Mutating a minibinder against an Ignavibacterium sulfurtransferase

The target was a rhodanese-related sulfurtransferase from Ignavibacterium.

Target sequence: MKLSAFVILFITLTFKMFAQATSEVPSINVDEFIKLVEKDSSVIILDVRTPAELTGPLGKIQRAINIPIQELPGRINELKPYKDQQIYVICRTQNRSFASSQSLNKNGFKTVYVIGGMTEYFNKKNNNK

Starting minibinder sequence: QPPALADFAYSRREIVRLMRAVLRRAGGGDPAVLVAVAYFDDNRNLTPAKQEALRRFFARRLQ

Backbone model:
Amino acid sequence: MKLSAFVILFITLTFKMFAQATSEVPSINVDEFIKLVEKDSSVIILDVRTPAELTGPLGKIQRAINIPIQELPGRINELKPYKDQQIYVICRTQNRSFASSQSLNKNGFKTVYVIGGMTEYFNKKNNNK
Amino acid sequence: QPPALADFAYSRREIVRLMRAVLRRAGGGDPAVLVAVAYFDDNRNLTPAKQEALRRFFARRLQ
Repeated sequence: MKLSAFVILFITLTFKMFAQATSEVPSINVDEFIKLVEKDSSVIILDVRTPAELTGPLGKIQRAINIPIQELPGRINELKPYKDQQIYVICRTQNRSFASSQSLNKNGFKTVYVIGGMTEYFNKKNNNK
Repeated sequence: QPPALADFAYSRREIVRLMRAVLRRAGGGDPAVLVAVAYFDDNRNLTPAKQEALRRFFARRLQ
């Protein structure tokens, strides 16, 4: 009886700590992200930049899904097929990808945002030449 | 009250600080916050009035 109450309290405390941790958004740096993308063609990438940016000087990642952050709340169901997978969220740097990742996590998706974004991705890709 | 001093008071750094504070409180779940973040990020040269509007938008969400 008392041990059961202690176990229930422990479970509720760990659940509260887990709920707090899910408000924080995991991140990946560009160097690790590039290695991941190059090694695994099944990686799900969400680019939350505008369509104009995708044709702009920083280019785009060919297989990335593009949903501009402004449209994300109304287009979240397009990501349903990837609900059981980790989605890597990228923008020009990290402000939009951080906010988008938080929105998606609140809706039950598993996301990681890319610190440095397409700016660093482009720079690192060009430095290999 | 010169515009240059107002620009310093509403610098992008201050708005970023407030925006990140809102996001730290799970503000990214609010569609209005997503639009404001996009607007800030798409507009590097905001007028002082627009900077103040964004500052107030984010600051209001921290009270």

Every structure and every effect on binding described here came from computational prediction, and none was measured.

When P31A was put into the binder, predicted affinity for the target fell sharply. Pro31, in the binder's second helix, had rested against the target's Pro73, and with alanine there the binder could not be placed reliably. The proline ring may have supplied both a nonpolar contact and a stiff backbone. The starting sequence remained the working design.

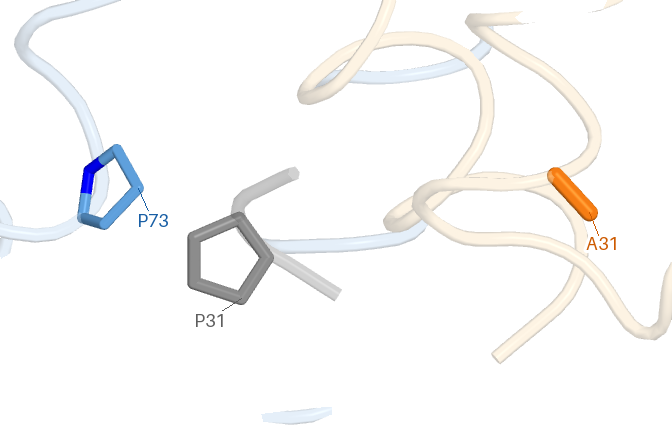
P31A overlaid on the working design's pose, with the old side chain in gray, the new one in orange and the target's Pro73 in blue. Throughout, dashed lines are the polar contacts of just the one model drawn; the text counts only contacts that most of the models share.

Following L34I, the binder was predicted to bind more weakly. Leu34, in the second helix, had nestled among the target's Ile69, Pro73, Ala99 and Ser103, whereas the variant had no dependable pose. Isoleucine is the same size as leucine but branches closer to the backbone, so shape probably mattered in this largely nonpolar patch.

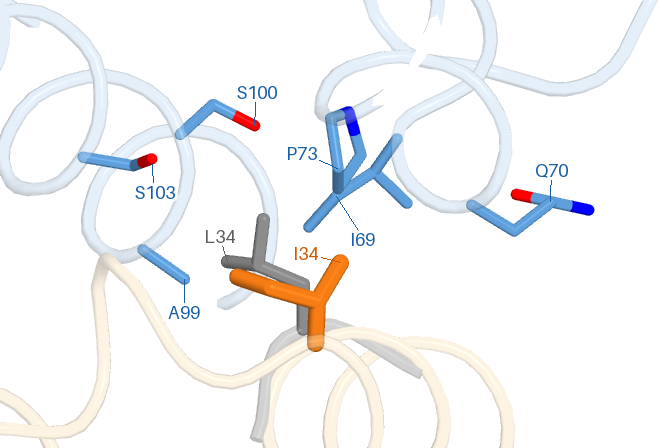
L34I among the target's Ile69, Pro73, Ala99 and Ser103.

For the D41L variant, computed affinity declined steeply. The binder's Asp41, further along the second helix, had formed salt bridges with the target's Arg92 and Arg96 and also lain against Arg96. Leucine left the binding geometry uncertain, plausibly because it offered nothing to pair with those positive charges.

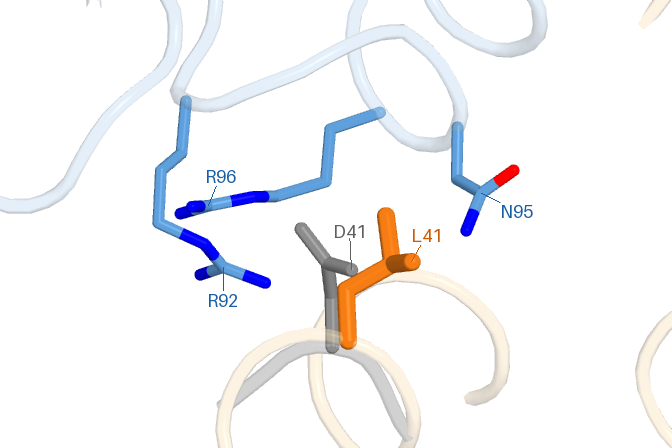
D41L overlaid on the working design's pose, near the target's Arg92, Asn95 and Arg96.

Relative to the working design, A38I made the modelled interaction much weaker. Ala38, in the binder's second helix, had sat against the target's Gln70. No convincing complex emerged with isoleucine, which suggested that the space there suited a methyl group and was too tight for a larger, branched side chain.

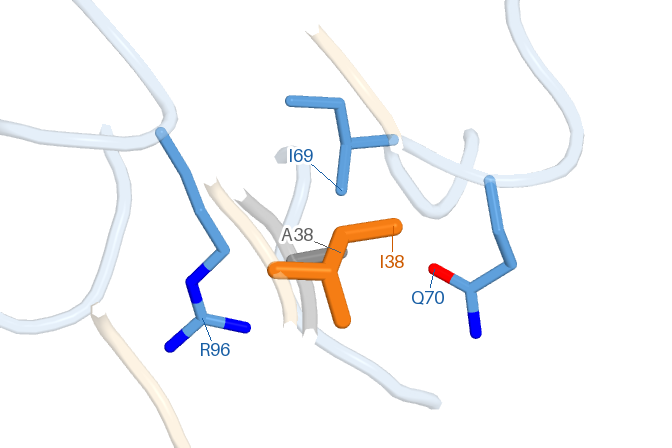
A38I beside the target's Ile69, Gln70 and Arg96.

When G28Y went into the loop between the binder's first two helices, predicted affinity dropped a long way. Gly28 had made a backbone hydrogen bond to the target's Gln102, and the variant could not be positioned with confidence. Glycine allows close approaches and unusual backbone angles, either of which tyrosine might have prevented.

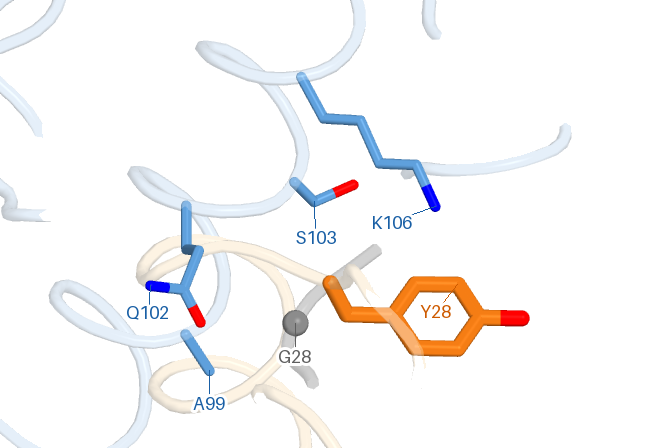
G28Y overlaid on the working design's pose, with the target's Ala99, Gln102, Ser103 and Lys106.

Following G28L, the binder was also expected to bind far more weakly. The arrangement in which its loop hydrogen-bonded to the target's Gln102 again gave way to an uncertain one. Since an aliphatic and an aromatic side chain fared alike, the likely problem was added bulk or the loss of glycine's flexibility.

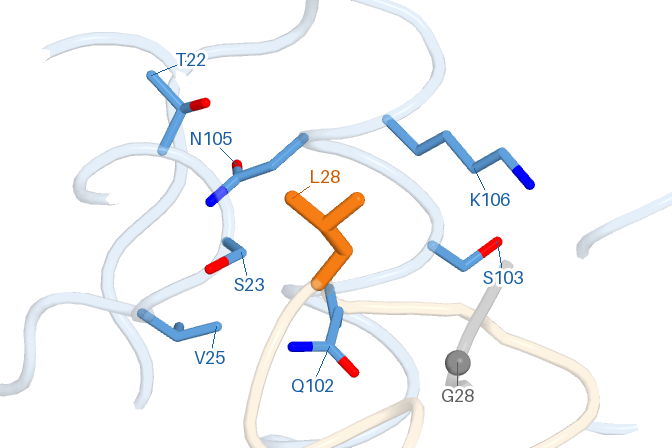
G28L overlaid on the working design's pose, with target residues including Gln102, Ser103 and Lys106.

For the R20L variant, predicted affinity held about steady. Arg20, in the binder's first helix, had only grazed the target's Asn95, while leucine settled against the target's Phe98. The arginine was apparently dispensable, but this new nonpolar contact brought no clear gain, and the mutation was not kept.

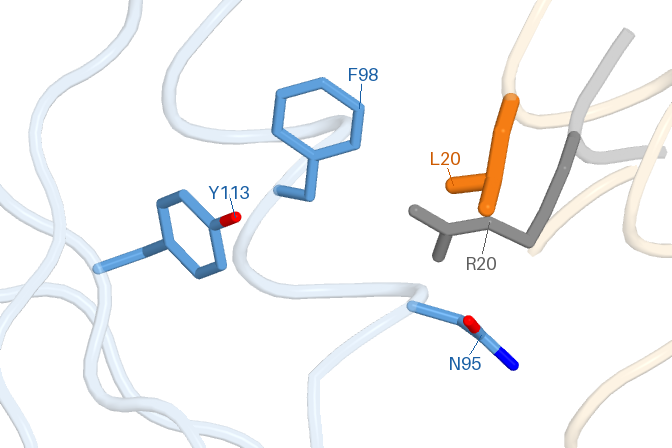
R20L near the target's Asn95, Phe98 and Tyr113.

Compared with the working design, R20Y made the predicted interaction much stronger. Where arginine had merely brushed the target's Asn95, tyrosine hydrogen-bonded to it and packed against both Asn95 and Phe98. The binder's Asp41 also gained a hydrogen bond to that asparagine. Leucine had reached the target's Phe98 without benefit, so tyrosine's advantage probably lay in combining a broad ring with a polar group. This variant became the working design.

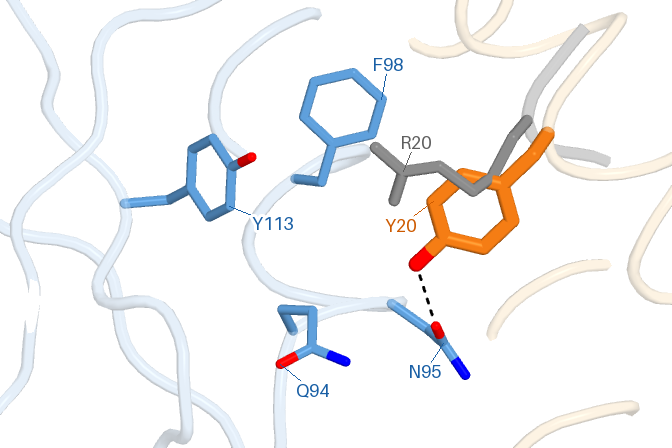
R20Y with the target's Gln94, Asn95, Phe98 and Tyr113.

When L34S was added to this Tyr20 binder, computed affinity fell. Leucine had touched the target's Ile69, Pro73, Ala99 and Ser103, but serine kept only Ile69. A contact appeared elsewhere, between the binder's Arg24 and the target's Phe98, without making up the loss. Together with L34I, this suggested that the patch needed both the nonpolar bulk and the shape of leucine.

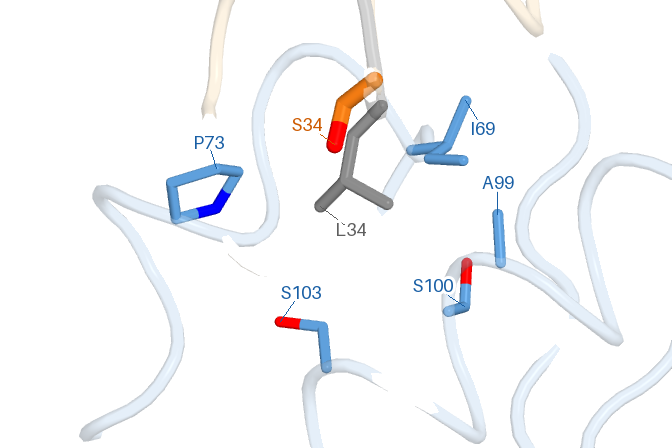
L34S among the target's Ile69, Pro73, Ala99 and Ser103.

Following P31G, modelled binding was far weaker. The binder's proline had still been leaning on the target's Pro73, and glycine yielded no trustworthy pose. Like alanine, it removed the ring and loosened the backbone at once, so the two effects could not be told apart.

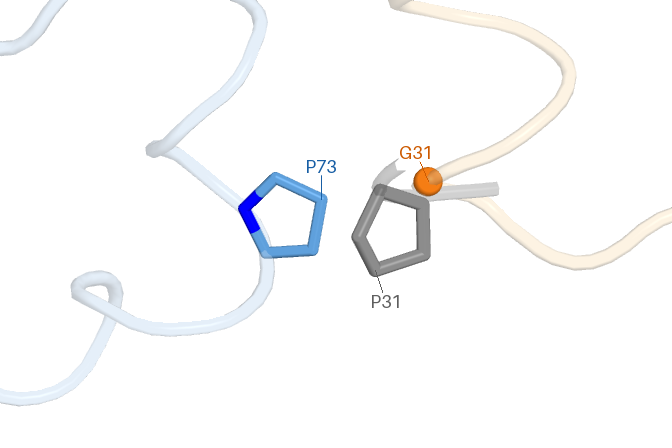
P31G opposite the target's Pro73.

For G28L, now made alongside Tyr20, predicted affinity again declined sharply. In this working design the binder's Gly28 only skimmed the target's Ala99, Gln102 and Ser103, yet leucine left the complex poorly defined. Such light contacts hardly explained so large a loss, which pointed to glycine's small size or backbone freedom.

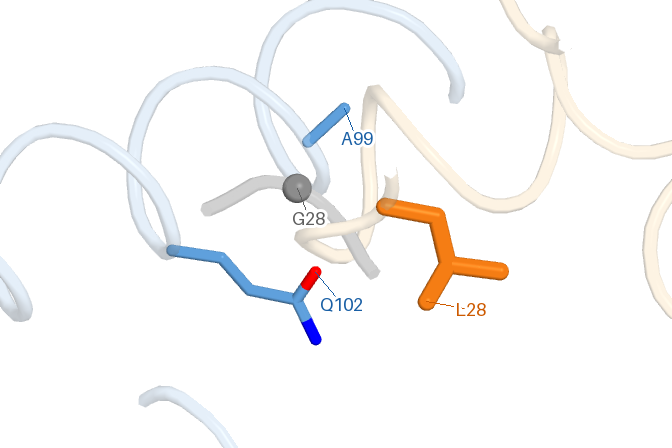
G28L overlaid on the Tyr20 design's pose, near the target's Ala99 and Gln102.

Relative to the working design, L23W made the computed interaction much weaker. Leu23, in the binder's first helix, had packed against the target's Phe98 and Ala99 and made a backbone hydrogen bond to Gln102. With tryptophan, no reliable placement was found. Although also hydrophobic, its double ring was probably too large for the space.

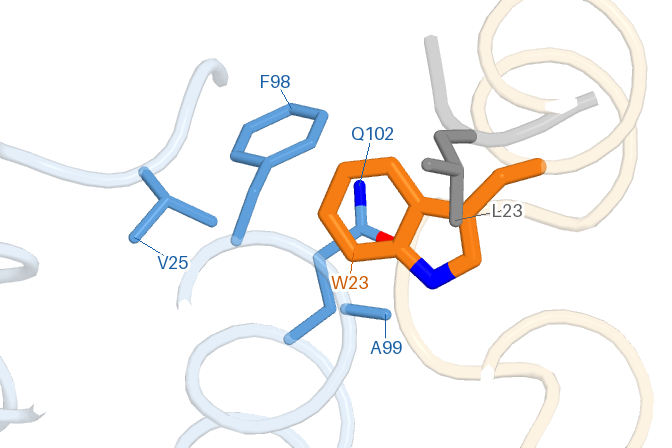
L23W overlaid on the working design's pose, with the target's Val25, Phe98, Ala99 and Gln102.

When M19Q was put into the binder's first helix, predicted affinity fell steeply. Met19 had lain against the target's Asn95, and the variant had no well-defined binding mode. Glutamine has a similar length and might seem a natural partner for asparagine, but the position appeared to depend on methionine's nonpolar packing.

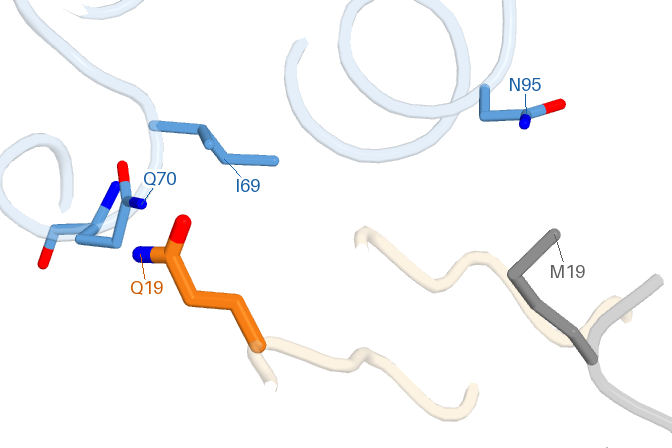
M19Q overlaid on the working design's pose, with the target's Ile69, Gln70 and Asn95.

Following M19L, the binder was likewise predicted to bind far more weakly. Leucine lost methionine's contact with the target's Asn95 and made no consistent contact in its place. Glutamine had kept roughly the length and leucine the nonpolar character, so the position seemed to need both together.

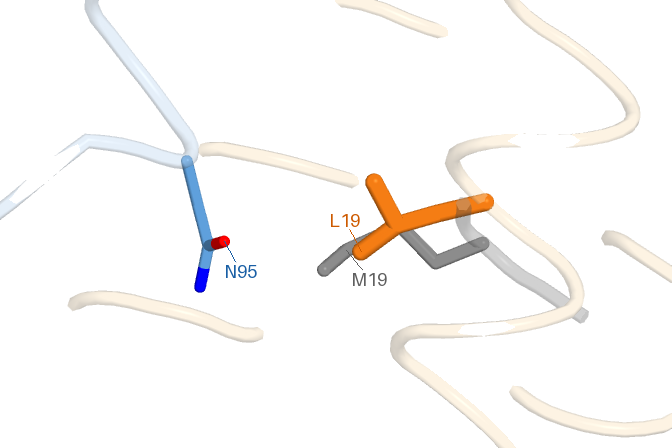
M19L near the target's Asn95.

For the D41N variant, modelled affinity declined greatly. The binder's Asp41 had made salt bridges with the target's Arg92 and Arg96, a backbone hydrogen bond to Arg92 and a hydrogen bond to Asn95. Asparagine retained only the packing against Arg96, while the binder's Arg24 picked up a contact with the target's Glu24. Because asparagine is nearly the same shape as aspartate, this argued more directly than D41L that the negative charge mattered.

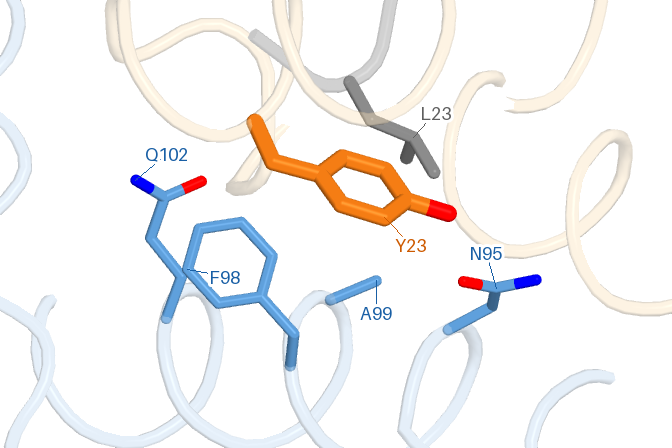
D41N facing the target's Arg92, Asn95 and Arg96.

Against the working design, D42W made the predicted interaction weaker. Asp42, in the binder's second helix, had formed a salt bridge with the target's Arg96 while lying close to the negative charge of its Glu53. Tryptophan removed that possible repulsion and packed against Glu53, but gave up the salt bridge, which may have been worth more.

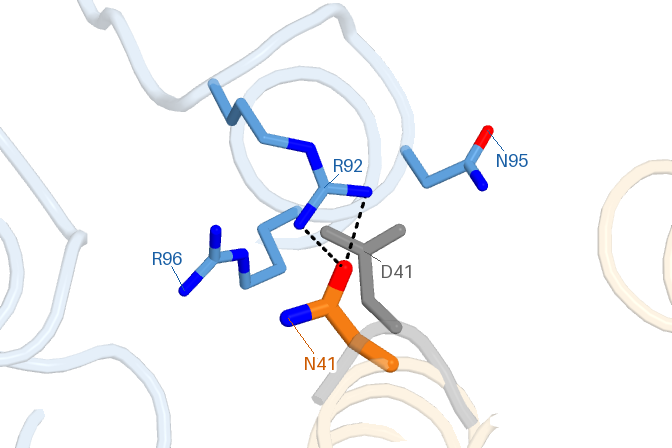
D42W with the target's Thr50, Glu53, Gln70 and Arg96.

When A26H was put into the binder, predicted affinity rose. Ala26, at the end of the first helix, had made no lasting contact with the target, and histidine only brushed the target's Lys106. So light a touch did not explain the gain. The mutation was kept, joining R20Y in the working design.

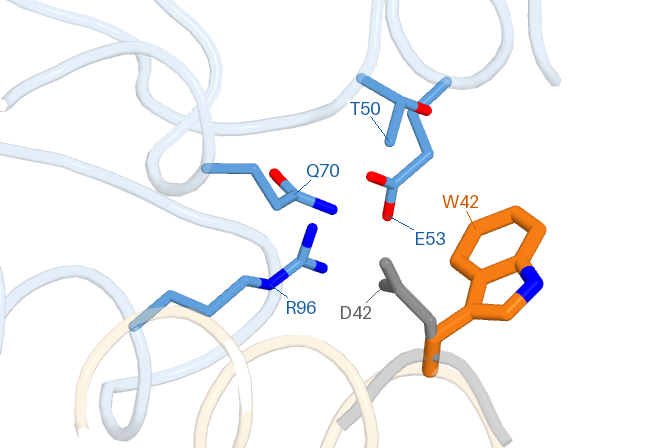
D42W, the preceding mutation, with the target's Glu53 and Arg96.



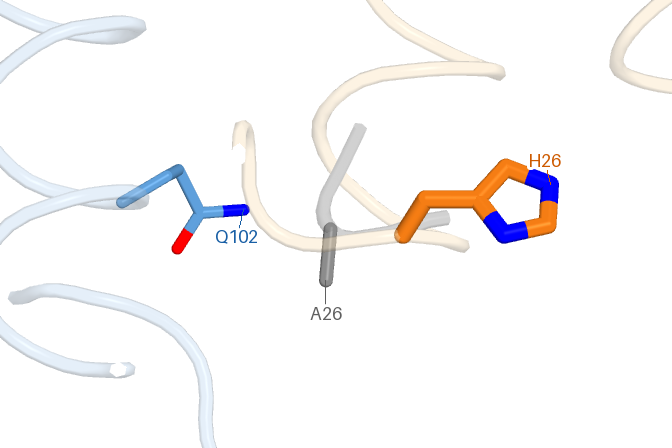
A26H near the target's Gln102.

Following G28Y in this His26 design, the binder was expected to bind much more weakly. Its Gly28 had now been making a backbone hydrogen bond to the target's Ser103, and tyrosine once more left no credible pose. The glycine's contacts had shifted between working designs, but larger residues fared poorly in each, consistent with a tight spot or a special loop conformation.

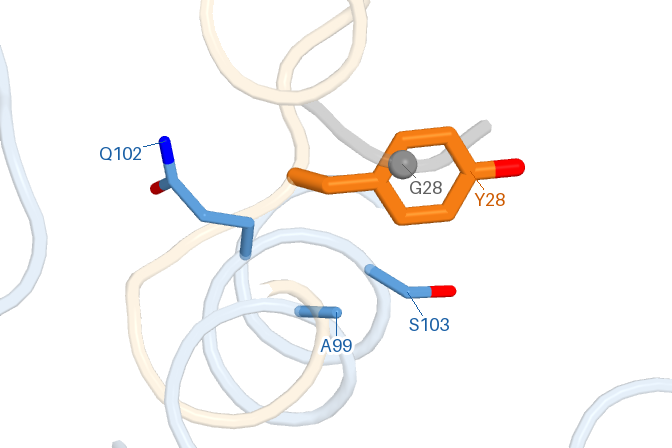
G28Y overlaid on the His26 design's pose, with the target's Ala99, Gln102 and Ser103.

The best design overall carried R20Y and A26H. Its interface was modelled with confidence, and it was predicted to bind far better than the starting design.

Final sequence: QPPALADFAYSRREIVRLMYAVLRRHGGGDPAVLVAVAYFDDNRNLTPAKQEALRRFFARRLQ

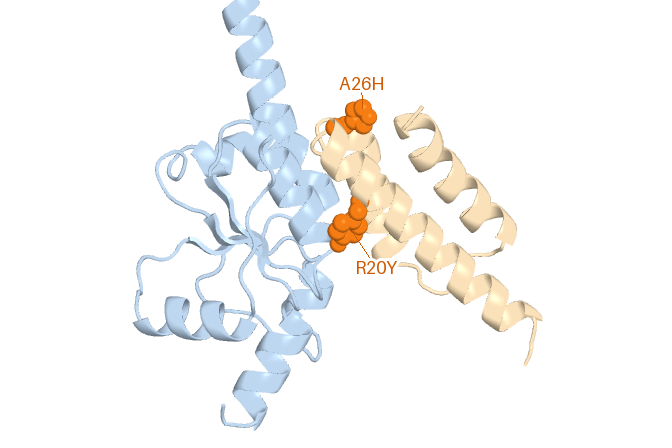
The whole final complex, with the target in pale blue, the binder in pale orange and the side chains changed by R20Y and A26H as orange spheres.

Against this target, the predictions favored a first helix with tyrosine at binder position 20, where it could pack against the target's Phe98 and hydrogen-bond to its Asn95. They preferred the long, nonpolar methionine at 19, leucine over large aromatics at 23 and, for unclear reasons, histidine over alanine at 26. In the loop they favored glycine at 28. In the second helix they favored proline at 31 against the target's Pro73, leucine at 34 to fill the neighboring nonpolar patch, a small alanine at 38 and a negatively charged aspartate at 41 for the target's Arg92 and Arg96, with aspartate also preferred to tryptophan at 42.

The changes to avoid, by these predictions, were adding bulk at binder positions 23, 28 or 38, removing the ring at 31 and neutralizing 41. Even conservative swaps such as M19L, L34I and D41N lowered predicted affinity.